# Designing a binder for molybdopterin synthase, one mutation at a time

The target is the catalytic subunit of molybdopterin synthase from Alphaproteobacteria, an enzyme that helps build the molybdenum cofactor. The binder is a minibinder of 87 residues.

Target sequence: METRLTTETIDAAAELDRFTKAVPGAGAVVSFTGIVRGGNGVTALELDHYPGMTEASIESLARETGSRFGISSLLAVHRAGHIPAGETVVFVAAAAEHRRAAFQAADCLMDRLKTDAVFWKREITAGGGARRIEPHDKDHEDQRRWMEDDGGHR

Starting binder: SEKKKLKKEIKSLLKQLKKYSGNRTVTFRKNGNRTLTYDLSKISEEMKEKFKRPMAEVEDEDDEEVIFFLKKLVKGYKKFLKLVEQQ

Modelled complex:
Amino acid sequence: METRLTTETIDAAAELDRFTKAVPGAGAVVSFTGIVRGGNGVTALELDHYPGMTEASIESLARETGSRFGISSLLAVHRAGHIPAGETVVFVAAAAEHRRAAFQAADCLMDRLKTDAVFWKREITAGGGARRIEPHDKDHEDQRRWMEDDGGHR
Amino acid sequence: SEKKKLKKEIKSLLKQLKKYSGNRTVTFRKNGNRTLTYDLSKISEEMKEKFKRPMAEVEDEDDEEVIFFLKKLVKGYKKFLKLVEQQ
């Protein structure tokens, strides 16, 4: 299990290759690459992280997810700072014997990172202004889905 | 207000972190992860500064976004303190 917080560009293809080579006995590898979307005037995402605390929160989320689905092979690489539209903000990978557990772990970890990782988020607009990102009802509902289903894997 | 209560809790947690201050360091996993070393006194001061930005961007005392963020910060901070205590 590995988690990293970086202010540098994430090379998702390289991360997937490295992760896959480290789990040669896995029957399934599932990955997700989160990309900052442009549009509606948005040119970048700015994520303020909190040294020590953001790292600890990400590590804890990965460990909890691994325990829930019986998976020890998880990777989460999260970027902080100024992230231009089109660039990778997060890369997650999970490996398991079978695809269902790998899909569930990757999906759960992404939902948890989106709502529980300790960042202050702002969208940067073409005019150079910044605006807060309001919590979305969907983000809260996605988190509740995983919190309410704590009976283990399928 | 809930915001004021959460701010007070964060200040209390920062004071607890300062008890481990001086040259004390926390290192995250060495093998398989990057080694990260933190000066606990520097983190306490840096956190005070980083806390100011969310507060400066909020116009409403009971802003749900700020309350949600503060709850996450308290939770993350408690987890970080556990790592410090285990060192």
């Amino acid at each position: 299990m590995e988690t990293r917080l970086t202010t540098e560009t994430i090379d998702a293809a390289a991360e997937l290759d490295r992760f896959t080579k480290a789990v040669p006995g896995a029957g399934a590898v599932v990955s997700f690459t989160g990309i900052v979307r442009g549009g509606n005037g948005v040119t970048a995402l700015e994520l303020d992280h909190y040294p020590g605390m953001t790292e600890a929160s990400i590590e804890s989320l990965a460990r909890e997810t691994g325990s829930r689905f019986g998976i020890s092979s998880l990777l989460a690489v999260h970027r902080a700072g100024h992230i231009p539209a089109g660039e990778t903000v997060v890369f997650v990978a999970a490996a398991a014997e079978h695809r269902r557990a790998a899909f569930q772990a990757a999906d759960c970890l992404m939902d948890r990172l989106k709502t529980d990782a300790v960042f202050w988020k702002r969208e940067i607009t073409a005019g150079g202004g910044a605006r807060r990102i309001e919590p979305h009802d969907k983000d809260h509902e996605d988190q509740r889905r995983w919190m309410e289903d704590d009976g283990g894997h399928r | 207000s809930e915001k004021k209560k959460l701010k007070k809790e964060i200040k209390s947690l920062l004071k607890q972190l300062k008890k481990y201050s001086g040259n004390r360091t926390v290192t995250f996993r060495k093998n398989g992860n990057r080694t990260l070393t933190y000066d606990l006194s520097k983190i306490s001061e840096e956190m005070k500064e980083k806390f100011k930005r969310p507060m400066a961007e909020v116009e409403d005392e009971d802003d749900e976004e700020v309350i949600f963020f503060l709850k996450k910060l308290v939770k993350g901070y408690k987890k970080f303190l556990k790592l410090v205590e285990q060192q």

The binder sits on a surface with several kinds of chemistry. One part runs from the target's D48 through the loop H49 to G52 and into the helix that begins near M53, offering the aromatic ring of Y50 and the acids D48 and E55. Another runs from K114 to R122, where F119 and W120 lie close to the basic R122. The basic R132 sits at the edge. The binder meets this surface with two strands and two helices, called helix 2 and helix 3 below.

Everything here is computed, not measured: the structures are models, and each outcome is a prediction taken from the model's own judgment of the interface. Whether any of these designs binds in reality is unknown. Each variant is compared with the current lead, which at the outset is the starting binder.

## F to I at position 80

This mutation is on the binder's helix 3. Taken alone, the F80I variant may well bind the target less tightly than the current lead, so the lead keeps its phenylalanine. There, F80 packs against the target's G52 and M53. With isoleucine, the model finds no placement it trusts, so the new contacts can't be read. A likely reason is the loss of a broad aromatic ring that covered this patch.

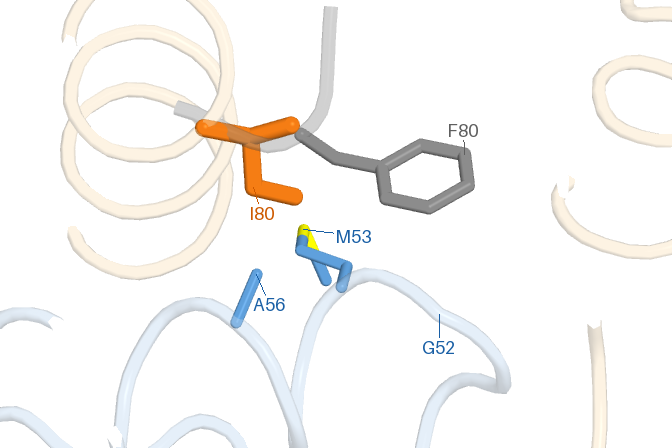
F to I at position 80, with the old side chain in gray, the new one in orange, and the target's G52, M53 and A56 in blue. These views use one predicted model apiece and draw its polar contacts as dashes; only those that persist from model to model count as bonds in the text.

## R to K at position 53

Quick pass on R to K at position 53, in helix 2: it seems binding-neutral by prediction, and the lead stays as it was. Arginine forms a salt bridge with the target's D48 and packs on R122, despite the like charge. Lysine keeps the salt bridge but loses the packing, and the binder's M47 loses its contact with Y50. The shared positive charge may be what matters most here.

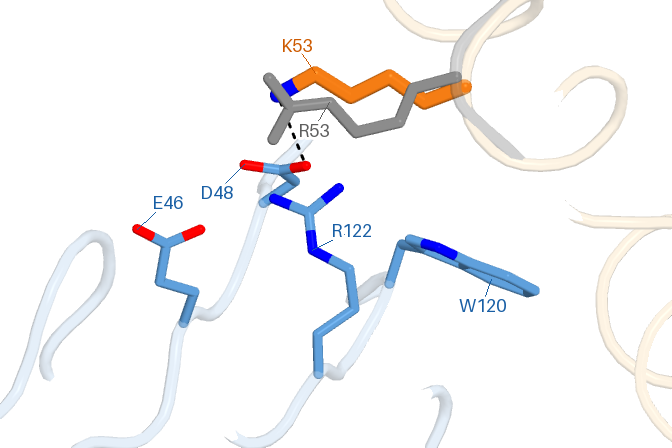
R to K at position 53, shown with the target's E46, D48, W120 and R122.

## G to V at position 76

G76V vs. the current lead: predicted weaker, so the glycine stays. G76, in helix 3, makes only slight contact with the target's M53, A56 and V118. The valine variant has no reliable modelled pose. Glycine has no side chain, so the added bulk may simply lack room where the helix runs close to the target.

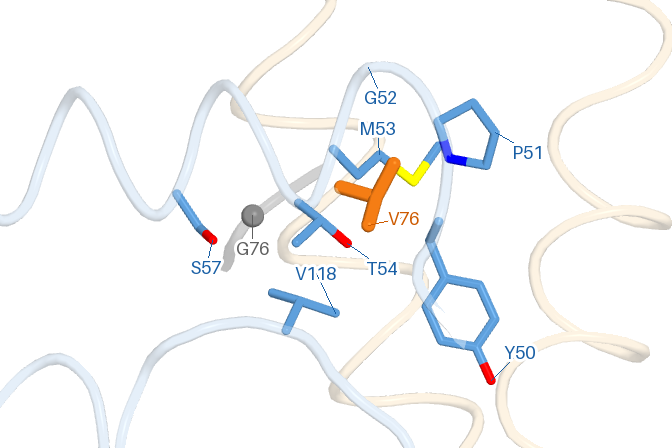
G to V at position 76, with the variant laid onto the earlier design's pose, near the target's Y50, P51, G52, M53, T54, S57 and V118.

## E to K at position 57

In the model, E to K at position 57 renders the binder less sticky toward the target, and the lead is unchanged. E57, in helix 2, hydrogen-bonds to the target's W120, forms a salt bridge with R122 and packs on R132. Lysine reverses the charge beside two arginines, and repulsion is the probable cost. The model offers no dependable pose in which to check this.

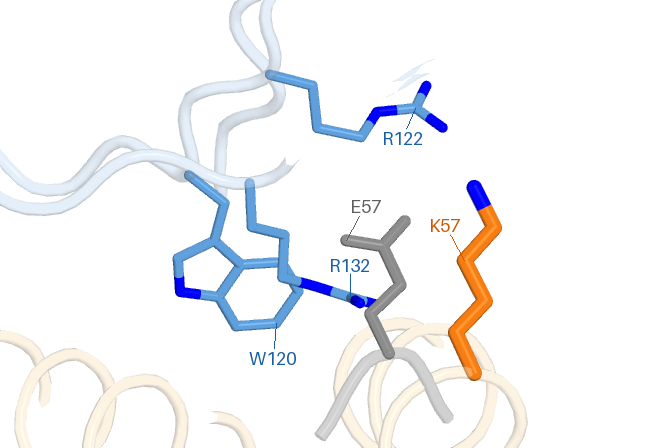
E to K at position 57, shown with the target's W120, R122 and R132.

## F to V at position 69

When F to V is introduced at position 69, in helix 3, the complex with the target is predicted to be weaker. The lead keeps F69, which packs on the target's Y50, F119 and W120, an aromatic cluster. Valine is oily too, but smaller and without a ring, so it probably fills this space poorly. Again, the variant's pose is too uncertain to show what replaces those contacts.

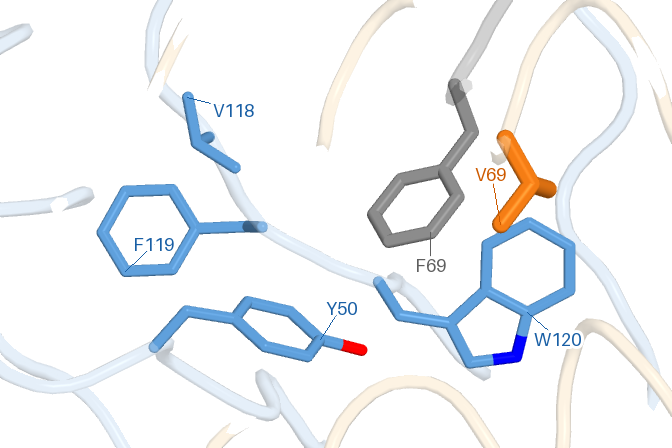
F to V at position 69, with the variant laid onto the earlier design's pose, near the target's Y50, V118, F119 and W120.

## M to Y at position 47

Taken alone, the M47Y variant may well bind the target more tightly than the current lead, and it becomes the new lead. The contacts don't explain why. Methionine, in helix 2, packs on the target's Y50 and M53, whereas the new tyrosine only grazes Y50. Nearby, the binder's K50 also loses its packing on P51.

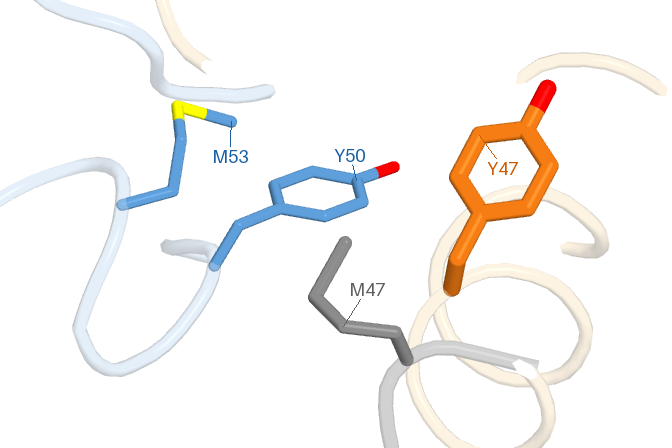
M to Y at position 47, shown with the target's Y50 and M53.

## P to R at position 54

Quick pass on P to R at position 54, in helix 2: it seems to help binding, by prediction, and is carried forward alongside Y47. Proline packs only on the target's W120. Arginine keeps that contact and adds packing on Y50, a hydrogen bond to Y50 and a salt bridge with D48. A long, positively charged side chain plausibly suits this acidic and aromatic spot. Y47 also settles in, packing on Y50 and P51 and hydrogen-bonding to the backbone of P51, while K50 loses its hydrogen bonds to H49 and Y50.

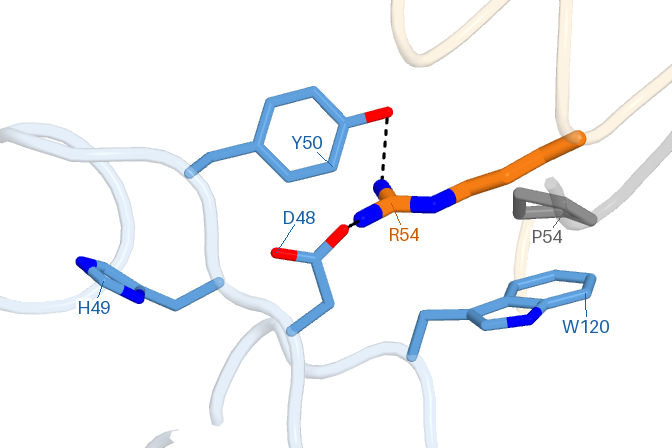
P to R at position 54, shown with the target's D48, H49, Y50 and W120.

## K to N at position 50

K50N vs. the current lead: predicted equivalent, and the lead keeps its lysine. K50, in helix 2, forms a salt bridge with the target's D48 and packs on Y50. The shorter, uncharged asparagine gives up the salt bridge and merely brushes Y50. The binder's K75 also loses a salt bridge with D116, though F69 gains packing on Y50. That gain may offset some of the loss, but the contacts alone don't settle it.

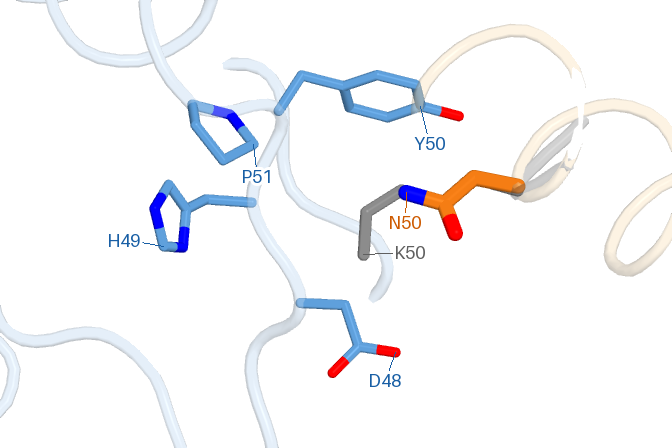
K to N at position 50, shown with the target's D48, H49, Y50 and P51.

## R to Y at position 54

In the model, R to Y at position 54 renders the binder stickier toward the target, so Y54 replaces R54 in the lead. The salt bridge with the target's D48 goes, but tyrosine makes a hydrogen bond to D48 and packs on D48, Y50 and W120. An aromatic side chain that can also hydrogen-bond seems well matched to these neighbors. Elsewhere, K50 regains its hydrogen bond to the backbone of H49 and R53 its salt bridge with D48, while F28 loses contact with G52 and A56.

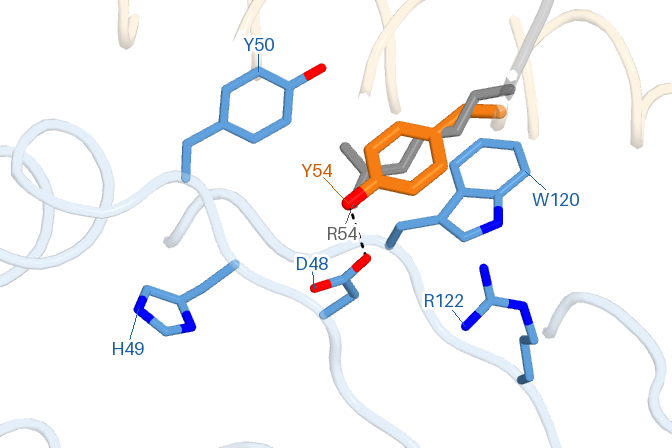
R to Y at position 54, shown with the target's D48, H49, Y50, W120 and R122.

## F to N at position 69

When F to N is introduced at position 69, the complex with the target is predicted to be weaker, and F69 stays. The phenylalanine's packing on the target's Y50, F119 and W120 shrinks to a faint touch on W120 and R132. A small polar group is probably a poor partner for this aromatic cluster. The binder's Y54 also loses its packing on D48 and Y50, which the contacts gained by F28 don't make up for.

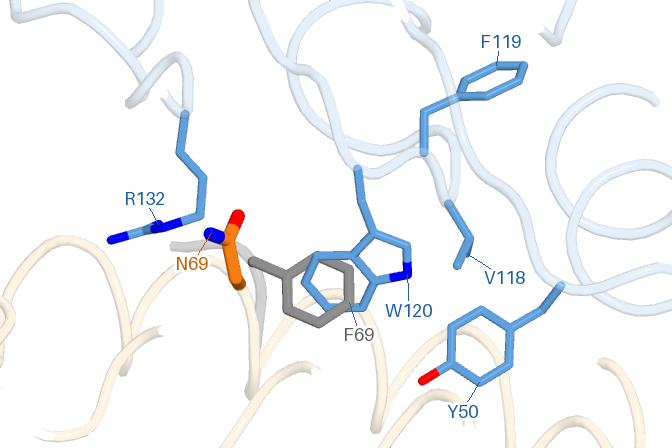
F to N at position 69, shown with the target's Y50, V118, F119, W120 and R132.

## Y to M at position 47

Taken alone, the Y47M variant may well bind the target far less tightly than the current lead, which therefore keeps its tyrosine. In this lead, Y47 packs on the target's Y50, P51 and M53 and hydrogen-bonds to the backbone of P51 and M53. Methionine packs on M53 alone. It can't replace the hydrogen bonds of tyrosine's hydroxyl, which may account for much of the drop.

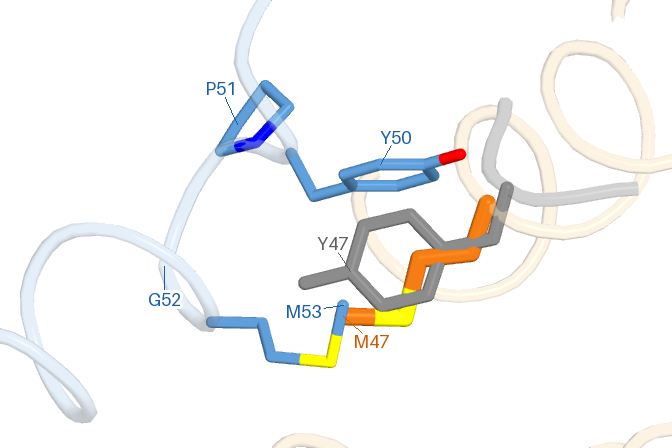
Y to M at position 47, shown with the target's Y50, P51, G52 and M53.

## E to N at position 57

Quick pass on E to N at position 57: it seems to hurt binding, by prediction, so E57 remains. Asparagine still packs on the target's W120, but the hydrogen bond to W120 and the salt bridge with R122 are both gone. Asparagine is polar yet uncharged, so the missing negative charge is a likely cause. The binder's R53 also loses its salt bridge with D48.

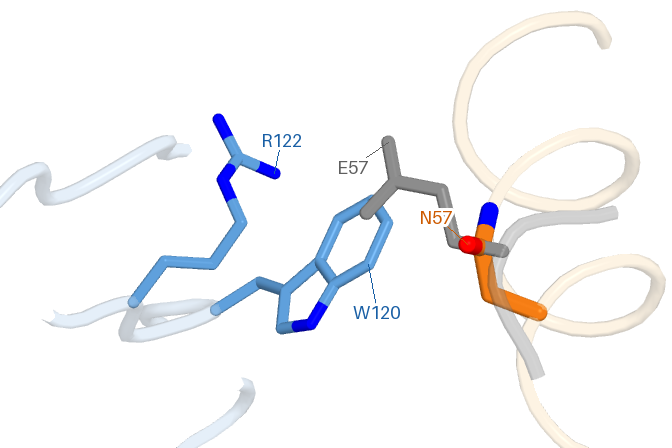
E to N at position 57, shown with the target's W120 and R122.

## F to V at position 28

F28V vs. the current lead: predicted stronger, and V28 joins Y47 and Y54 in the lead. This residue is in the binder's strand 1. In the previous lead, F28 has no steady contact with the target, while V28 packs on G52, E55 and A56. The smaller side chain may fit more closely against this part of the surface.

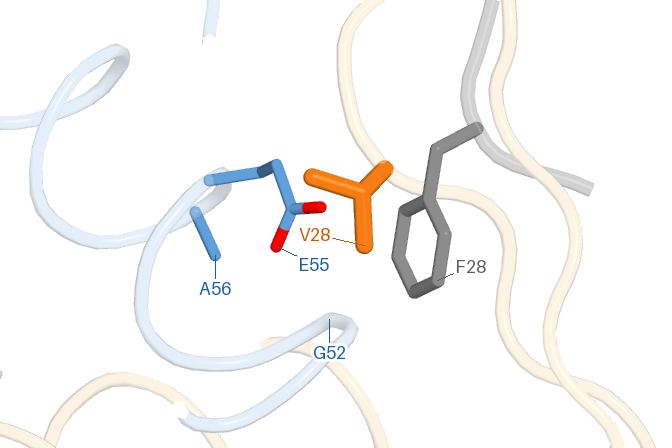
F to V at position 28, shown with the target's G52, E55 and A56.

## Y to R at position 54

In the model, Y to R at position 54 renders the binder less sticky toward the target, and the lead keeps Y54. Arginine recovers a salt bridge with D48 and a hydrogen bond to Y50, but loses the packing on Y50 and now lies near the like-charged R122. That repulsion, along with the lost aromatic contact, may outweigh the salt bridge. The binder's E57 also loses its hydrogen bond to W120.

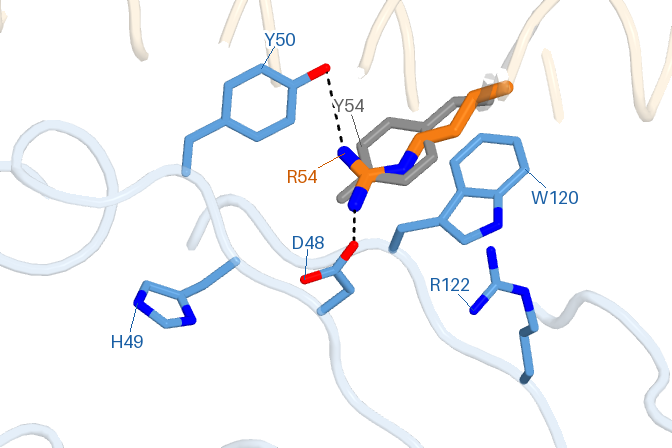
Y to R at position 54, shown with the target's D48, H49, Y50, W120 and R122.

## Y to F at position 38

When Y to F is introduced at position 38, in strand 2, the complex with the target is predicted to be no different, and the lead stays as it was. Both side chains pack on the target's P51 and G52. Only tyrosine hydrogen-bonds to E55, so that bond appears to add little here, and the ring may do most of the work.

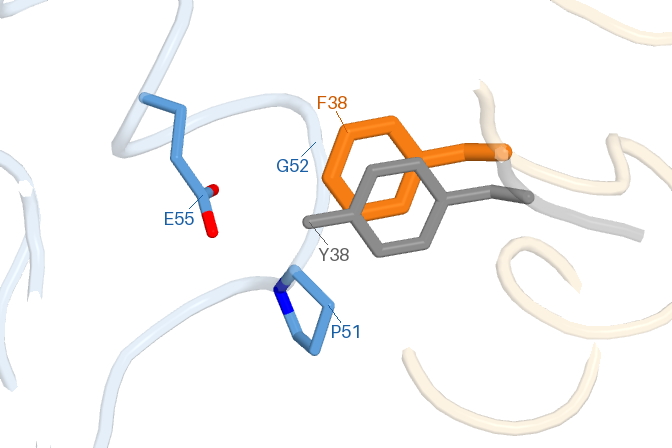
Y to F at position 38, shown with the target's P51, G52 and E55.

## The overall best

The best design is the starting binder with F28V, M47Y and P54Y, and it is predicted to bind far more strongly than the start.

Final binder: SEKKKLKKEIKSLLKQLKKYSGNRTVTVRKNGNRTLTYDLSKISEEYKEKFKRYMAEVEDEDDEEVIFFLKKLVKGYKKFLKLVEQQ

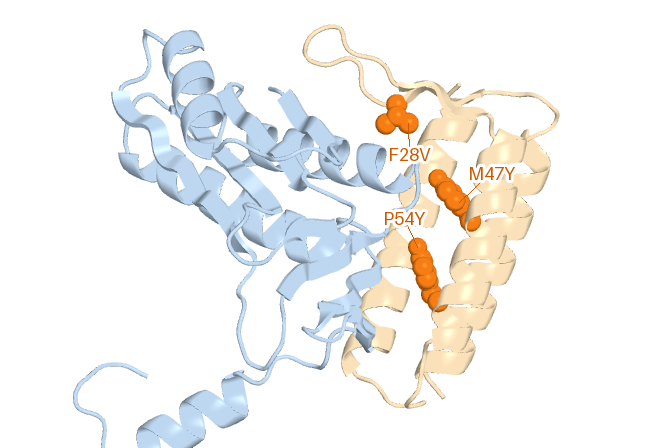
The whole final complex, with the target in pale blue, the binder in pale orange, and the side chains that differ from the start as orange spheres.

## What this target wants from a binder

The predictions favor aromatic side chains around the target's Y50 and W120. Position 69 needs phenylalanine, since both valine and asparagine fall short. Position 54 does best with tyrosine, then arginine, then proline. Position 47 favors tyrosine over methionine in both backgrounds tried, though its contacts explain this only in the later one. Position 80, against G52 and M53, prefers phenylalanine to isoleucine.

Facing R122, position 57 wants a negative charge: neutral asparagine and positive lysine both lose out. Near G52, E55 and A56, position 28 prefers compact valine to phenylalanine, though this rests on a single comparison.

Other positions are more forgiving. Lysine can stand in for arginine at 53, asparagine for lysine at 50, and phenylalanine for tyrosine at 38, with no clear predicted change. What to avoid is bulk at G76, positive charge at position 57, and small or polar replacements for the ring at position 69.